# Shaping a minibinder against a bacterial transposase

The target is a bacterial transposase, or possibly one domain of it.

Target sequence: MTKSPSASPDFSVREFFQRFPTEDACLEHIMQVRFGGTRFDCPKCGTADSTFHKLQKRRTYVCASCGHHVNPTAGTILENTRTPLVSWFYAIYLFCTTRHGVSGKELQRQLGVTYKTAYRIGQQIRDLMSKAQGFDALLAGHIELDEAYVGGRRSGGKRGRGAPGKTIVMGLAERDGRMKAVVIPNVKKGTLRDVVLQNVEPGSTVSTDELYSYNLLTGDGYSHGAVKHGRKEYTWYDYERGENFHVNTVEGFWKLFKASVRSTHVQISGKHMQRYLDEFTFRASNRHRVNGMFDLLVGAL

Starting binder sequence: SEKELLVSIISMFLMILQPMLYDAIEEGNKEEARKIHAKHMELFEKHKDEHPIYQKLHDEFMELYNEFMAQ

The predicted pose of the binder on its target:
Amino acid sequence: MTKSPSASPDFSVREFFQRFPTEDACLEHIMQVRFGGTRFDCPKCGTADSTFHKLQKRRTYVCASCGHHVNPTAGTILENTRTPLVSWFYAIYLFCTTRHGVSGKELQRQLGVTYKTAYRIGQQIRDLMSKAQGFDALLAGHIELDEAYVGGRRSGGKRGRGAPGKTIVMGLAERDGRMKAVVIPNVKKGTLRDVVLQNVEPGSTVSTDELYSYNLLTGDGYSHGAVKHGRKEYTWYDYERGENFHVNTVEGFWKLFKASVRSTHVQISGKHMQRYLDEFTFRASNRHRVNGMFDLLVGAL
Amino acid sequence: SEKELLVSIISMFLMILQPMLYDAIEEGNKEEARKIHAKHMELFEKHKDEHPIYQKLHDEFMELYNEFMAQ
């Protein structure tokens, strides 16, 4: 049973500053997101539902019972930052309200920081987009797998003649929501198997094309079904499992992704491609939920 | 669609080329910066008349590039 569509409002700049007018408002929000508020079980003394009090002029909350200190920014990209938290929250807001991303110069202009600081903030928000996609939990249910060769071409005529200048990406799509894309070095069985084991809950149903490299998945505890595109089979139903096997979801993603990179003739390093994939998948999954996108990013701190 | 294509081209400038340049700058690697600049120019010349955003992206790239190469 699907949840009805969210009626999330547009997240205006006015609403942003009403929610986050001060450093303390940002800190309280981080406490809410990471700890459920300022009342929770103390991890040191064990006092149930202990009150944690904010120390004045510090980013620290203190257990009323034992004095244990909690810094809501510790272990996050905000730890030890000299940039105001309001500025960080506003940078995240800008990433959520633009469709194509935010340049370092735009962040510099909007935040009044050095270009180096603006660039670092932007890259850390992009890393946060990777974390925010919920991939600390394995993908589950019915997962579609497909690989794509993207970007690049031979440069200089002779270098890479007939050889791929393309990056190989494995796409993993839940039929019910999440999309993950991982840069891979090759399409050998071991490589694909490792990606699946690392990202997909055992016992899940898995749809693929007929690439021989996927043929080990049943032995690894997955309920695998392949579609035989070479025989013009694009979908089929398995009455024993009650499952419809196809890769339509992941193929739709590849159409969008390839359009986004088709104009480059540069071989893209695995690092830059992975960052791009993470932002692209995050935006594709969340493009209709700007307020929700902001909460996801702050929630991943 | 044309909107998706526009976003994808802008994304190449913002998400791929500019970060690659900045990494080359942080590493002090002028040879890599020249290679990235050549690809930036190819993409810019191809698209520059299609939307005003491309000139803005070009100006941002060139400001960083020229500053680094003058060092």

Every structure and binding outcome here is a prediction, with no measured affinity behind it.

## Charged side chains across the three helices

Q: What does p.Glu63Asp do in the binder's third helix?

A: Predicted binding stays about the same, so the starting design remains the current lead. Aspartate is shorter than glutamate but keeps the salt bridge to target Lys105, suggesting that either acid can reach this partner.

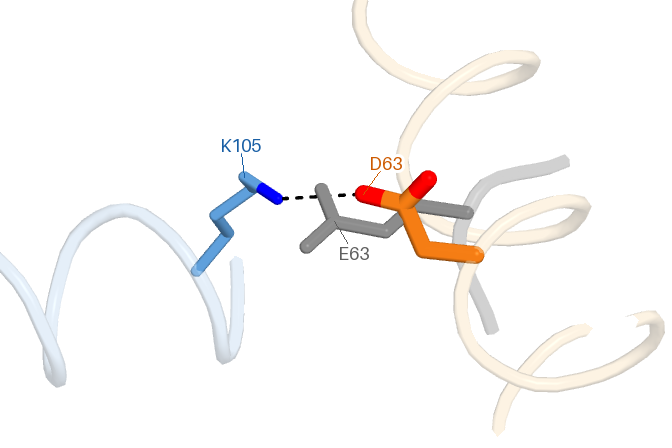
The p.Glu63Asp change beside target Lys105, with the old side chain gray, the new one orange and the target blue. Dashes in these pictures mark polar contacts in a single prediction; the text follows the consensus of the predictions, so the two can differ.

Q: How does the charge reversal p.Lys39Asp fare in the second helix?

A: It gives a better predicted binder, which becomes the current lead. Binder Lys39 touches target Val266 but sits near the similarly charged target Arg153. Asp39 forms a salt bridge with that arginine, so the gain probably comes from turning repulsion into attraction.

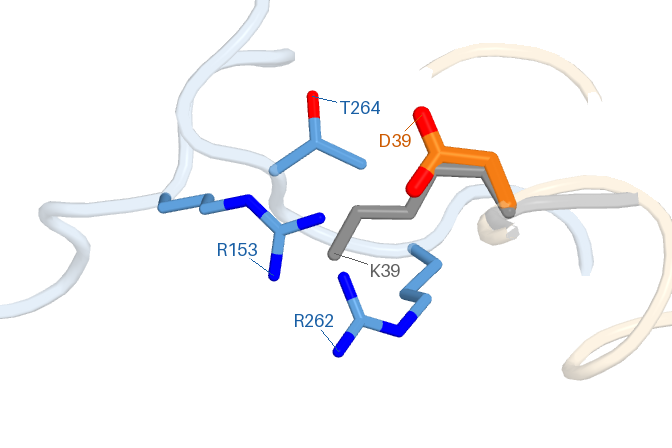
The p.Lys39Asp change with target Arg153, Arg262 and Thr264, the old binder overlaid on the new pose.

Q: What follows from p.Glu26Trp in the first helix?

A: This design is a far poorer predicted binder and is dropped. Binder Glu26 only grazes target Lys116, yet with tryptophan the binder cannot be placed reliably on the target. A bulky ring may suit this spot less than an acid does, but there are no dependable new contacts to confirm that.

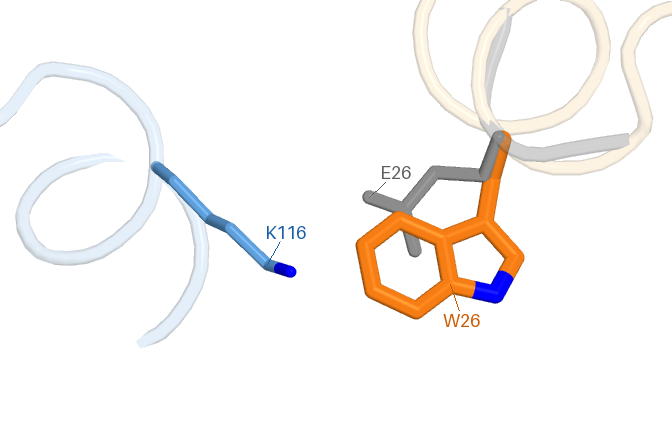
The p.Glu26Trp change near target Lys116, the variant overlaid on the earlier pose.

## Nonpolar contacts around the target's His100 loop

Q: Does p.Ile10Val, in the first helix, make a difference?

A: Predicted binding is essentially unchanged, and the current lead stays. Both side chains rest against target His100, so isoleucine's extra carbon appears dispensable.

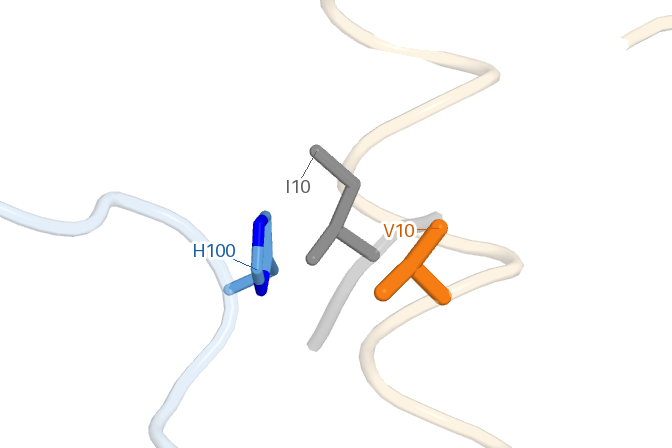
The p.Ile10Val change next to target His100.

Q: What about p.Leu14Ile, one turn further along?

A: A far better predicted binder results, and it becomes the current lead. Binder Leu14 touches target His100, Gly101 and Ser103, and Ile14 adds Val102. Branching nearer the backbone may fit this loop more closely.

The benefit may also be indirect. Binder Ser11 gains a hydrogen bond to the backbone of target His100, binder Asp23 gains one to target Tyr119, and binder Lys56 regains a salt bridge to target Glu106. Binder Glu60, however, loses its hydrogen bond to the backbone of target Lys105.

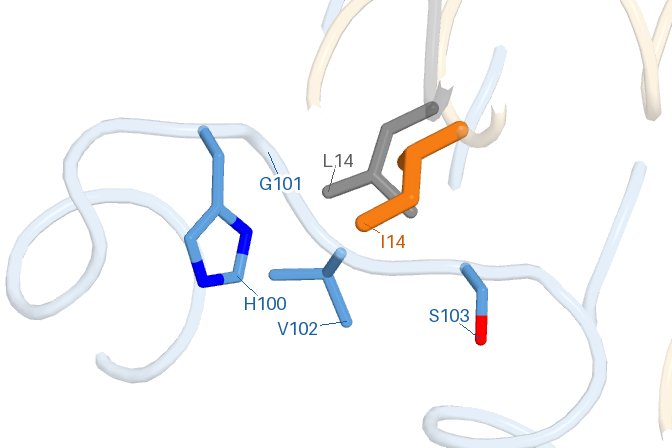
The p.Leu14Ile change against target His100, Gly101, Val102 and Ser103.

Q: How does p.Leu64Met fare in the third helix?

A: It makes a poorer predicted binder, so leucine stays. Binder Leu64 lies against target Lys105 and Tyr115, whereas Met64 keeps only the tyrosine. Branched leucine probably fills this space better than slender, flexible methionine.

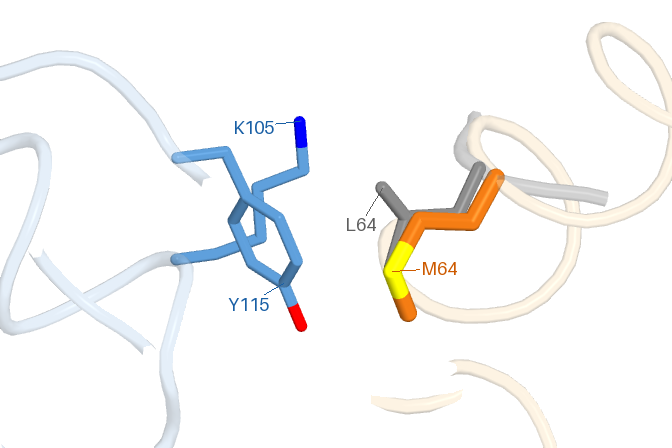
The p.Leu64Met change with target Lys105 and Tyr115.

## The first helix and its seat on the target

Q: What happens with p.Gln18Thr, midway along the first helix?

A: The design is neither a better nor a poorer predicted binder, and glutamine is kept. Binder Gln18 brushes target Ser103 and Gly104, while Thr18 brushes target Tyr115. The binder also moves, gaining contacts with target Leu256 and Phe253 and a salt bridge to Arg99, but giving up others at Arg99, His100 and Ser260. These exchanges may roughly cancel.

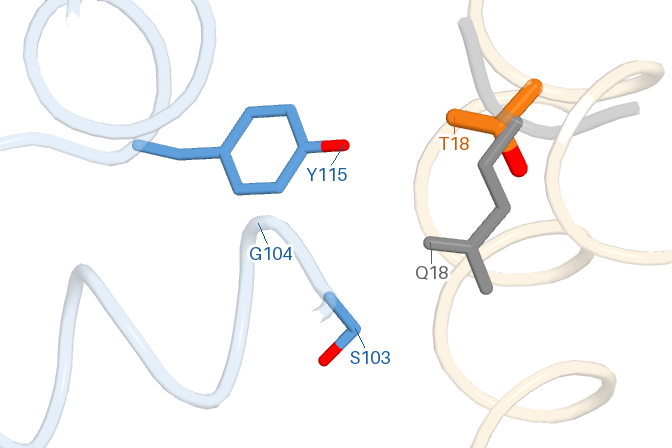
The p.Gln18Thr change near target Ser103, Gly104 and Tyr115.

Q: What does p.Val7Thr do near the start of that helix?

A: The result is a better predicted binder and the new current lead. Binder Val7 touches target Arg99 and His100, while Thr7, similar in shape but polar, touches only His100. The binder settles differently: its Glu2 and Leu5 meet target Leu256, and its Glu4 forms a salt bridge with target Arg99. In exchange, binder Ser8 leaves target Ser260, and binder Ile10 and Ser11 lose contacts with target His100.

The new seating may explain the gain, although a similar movement with p.Gln18Thr brings none.

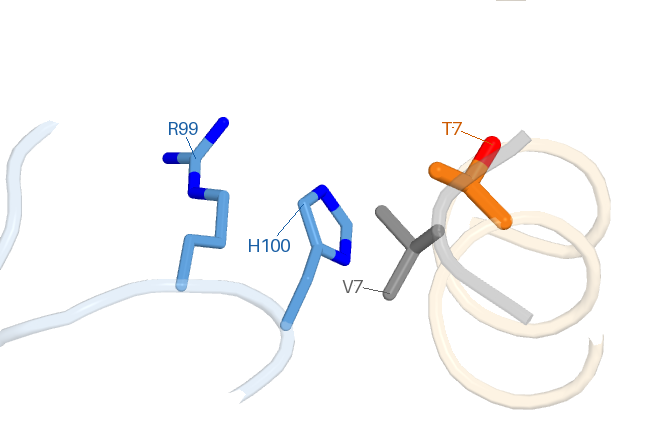
The p.Val7Thr change beside target Arg99 and His100.

Q: With Thr7 in place, how does p.Gln18Tyr fare?

A: It yields a far poorer predicted binder and is discarded. In the current lead, binder Gln18 now lies against target Lys105 and Tyr115, hydrogen bonding to that tyrosine and to the backbone of Gly104 and Lys105. Tyr18 merely rests on target Ser103, and the binder shifts, losing the new Leu256 contacts and the Arg99 salt bridge. A rigid ring apparently cannot replace the amide, which both donates and accepts hydrogen bonds.

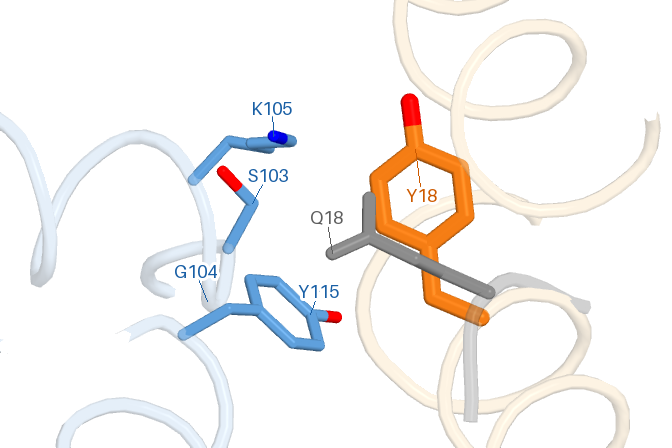
The p.Gln18Tyr change among target Ser103, Gly104, Lys105 and Tyr115.

Q: What is the effect of p.Glu4Tyr, near the binder's N terminus?

A: The design is a poorer predicted binder, so the current lead holds. Binder Glu4 pairs with target Arg99, but uncharged Tyr4 finds no lasting partner. Binder Glu2 and Leu5 also leave target Leu256 as the pose moves, suggesting that the salt bridge helps anchor this end of the helix.

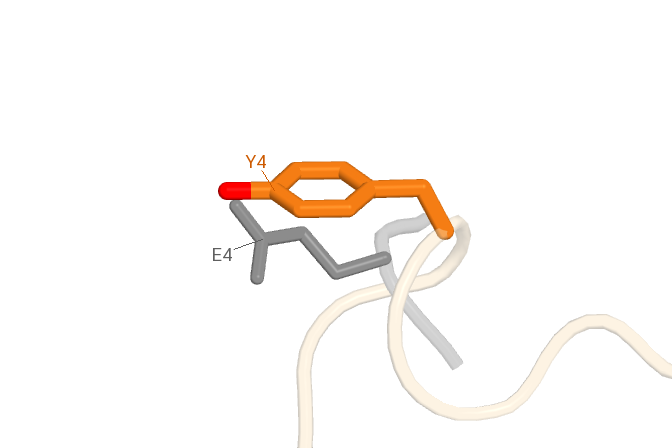
The p.Glu4Tyr change, the old binder overlaid on the new pose, with no target residue near enough to draw.

## Along the target's aromatic surfaces

Q: How does p.Ile9Phe fare in the first helix?

A: Predicted binding is about level, and isoleucine stays. Binder Ile9 nestles among target Phe253, Leu256, Phe257 and Phe280. Phe9 keeps Leu256 and Phe280 and trades the others for Ser260. Elsewhere some nonpolar contacts go, while binder Ser11 regains its hydrogen bond to target His100. The patch seems to accept either large hydrophobic side chain.

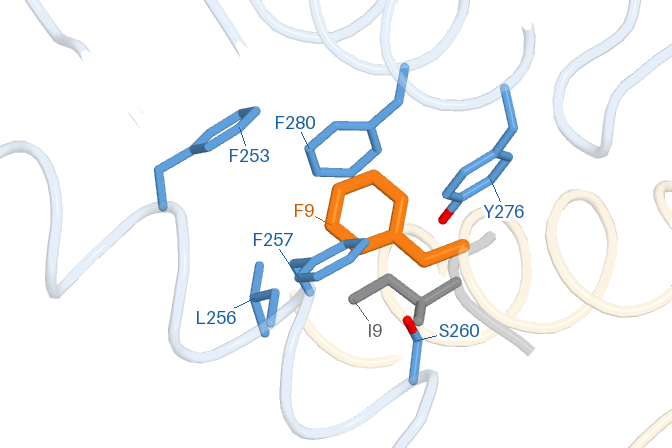
The p.Ile9Phe change with target Phe253, Leu256, Phe257, Ser260, Tyr276 and Phe280.

Q: What comes of p.Pro19Asp, further along the same helix?

A: It is a comparable predicted binder and is not carried forward. Both residues touch target Tyr119, His272 and Tyr276, and Asp19 adds a hydrogen bond to Tyr276. Binder Gln18 meanwhile loses its bond to the backbone of target Gly104, which may offset that addition.

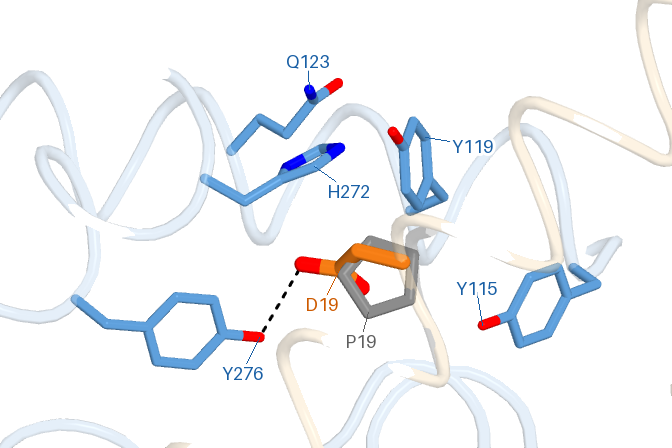
The p.Pro19Asp change with target Tyr115, Tyr119, Gln123, His272 and Tyr276.

Q: Back at position 9, what does p.Ile9Val do?

A: Valine makes a poorer predicted binder and is set aside. Where binder Ile9 reaches the target's phenylalanine-rich patch, Val9 holds no consistent contact. The binder moves, and its Glu2, Glu4 and Leu5 lose their interactions with target Leu256 and Arg99. Since phenylalanine is tolerated, valine is probably just too short.

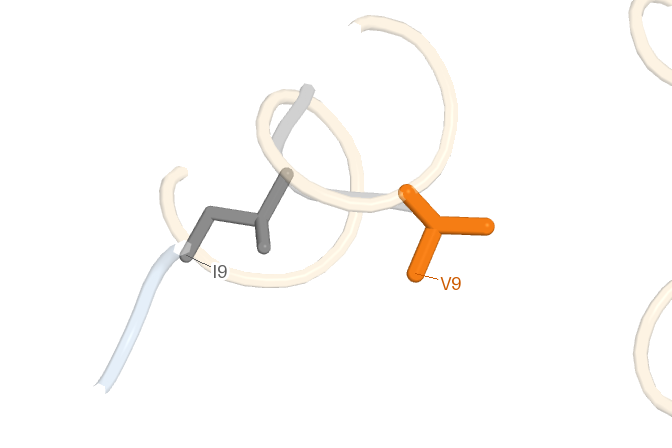
The p.Ile9Val change, the old binder overlaid on the new pose, with no target residue near enough to draw.

Q: How does p.Gln18Trp compare with the current lead?

A: It is a far poorer predicted binder, so Gln18 stays. Trp18 only skims target Lys105, Tyr115 and Tyr119, glutamine's hydrogen bonds vanish, and the binder shifts much as it does with tyrosine. Bulk and lost bonds may both matter. Threonine's neutral result fits this reading, since it is small and replaces a glutamine that is not yet making those bonds.

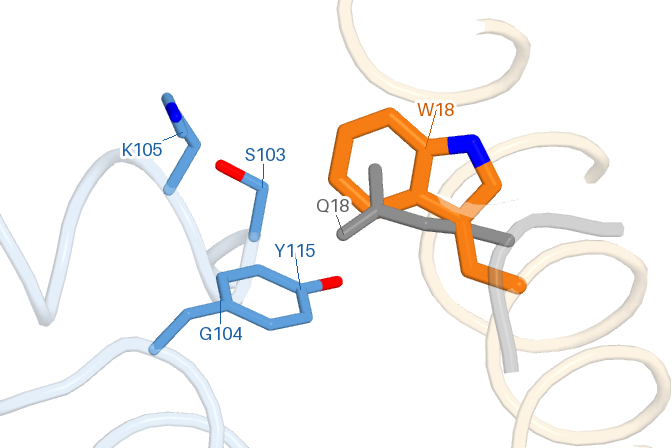
The p.Gln18Trp change among target Ser103, Gly104, Lys105 and Tyr115.

Q: What happens with p.Asp23Met, toward the end of the first helix?

A: A far poorer predicted binder emerges, leaving the current lead in place. Binder Asp23 hydrogen bonds to target Tyr119 and His272 and forms a salt bridge with Lys271. Met23 makes only glancing contact with Lys271 and His272, and the pose moves. This polar site probably needs the charge and hydrogen bonding that a carboxylate supplies.

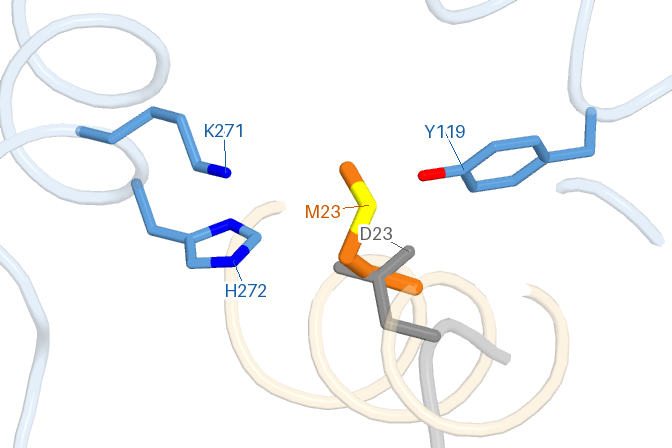
The p.Asp23Met change beside target Tyr119, Lys271 and His272.

## The whole interface

The best design carries p.Val7Thr, p.Leu14Ile and p.Lys39Asp. It is a far better predicted binder than the starting design, and its interface is modelled with confidence.

Final binder sequence: SEKELLTSIISMFIMILQPMLYDAIEEGNKEEARKIHADHMELFEKHKDEHPIYQKLHDEFMELYNEFMAQ

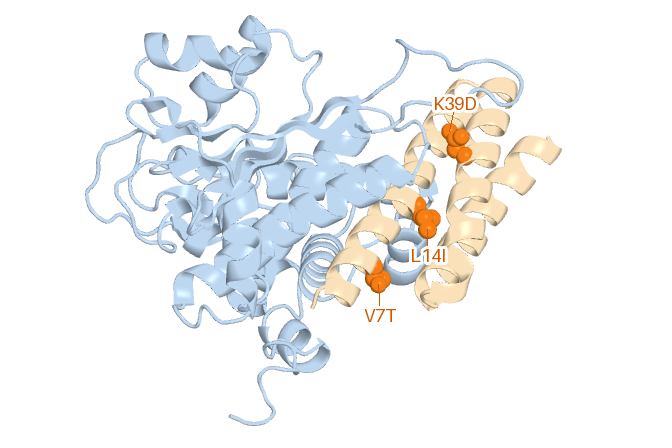
The final complex, with the target pale blue, the binder pale orange and the changed side chains as orange spheres.

The predictions favor a first helix that lays binder Leu5, Ile9, Met12, Phe13 and Ile16 across the hydrophobic surface around target Phe253, Phe257, Tyr276 and Phe280. Position 9 does better with isoleucine or phenylalanine than with valine. Polar anchors complete the fit: binder Glu4 with target Arg99, binder Gln18 with target Gly104, Lys105 and Tyr115, and binder Asp23 with target Tyr119, Lys271 and His272. On the third helix, either acid appears to serve at 63, while leucine is preferred at 64.

Binder Thr7, Ile14 and Asp39 are also favored, although in the final pose Ile14 is no longer a main contact and Asp39 touches target Val266 instead of Arg153. Contacts therefore deserve a fresh look whenever the binder moves. The predictions argue against large rings at binder position 18, tryptophan at 26, methionine at 64, and trading the acids at 4 and 23 for bulky uncharged side chains.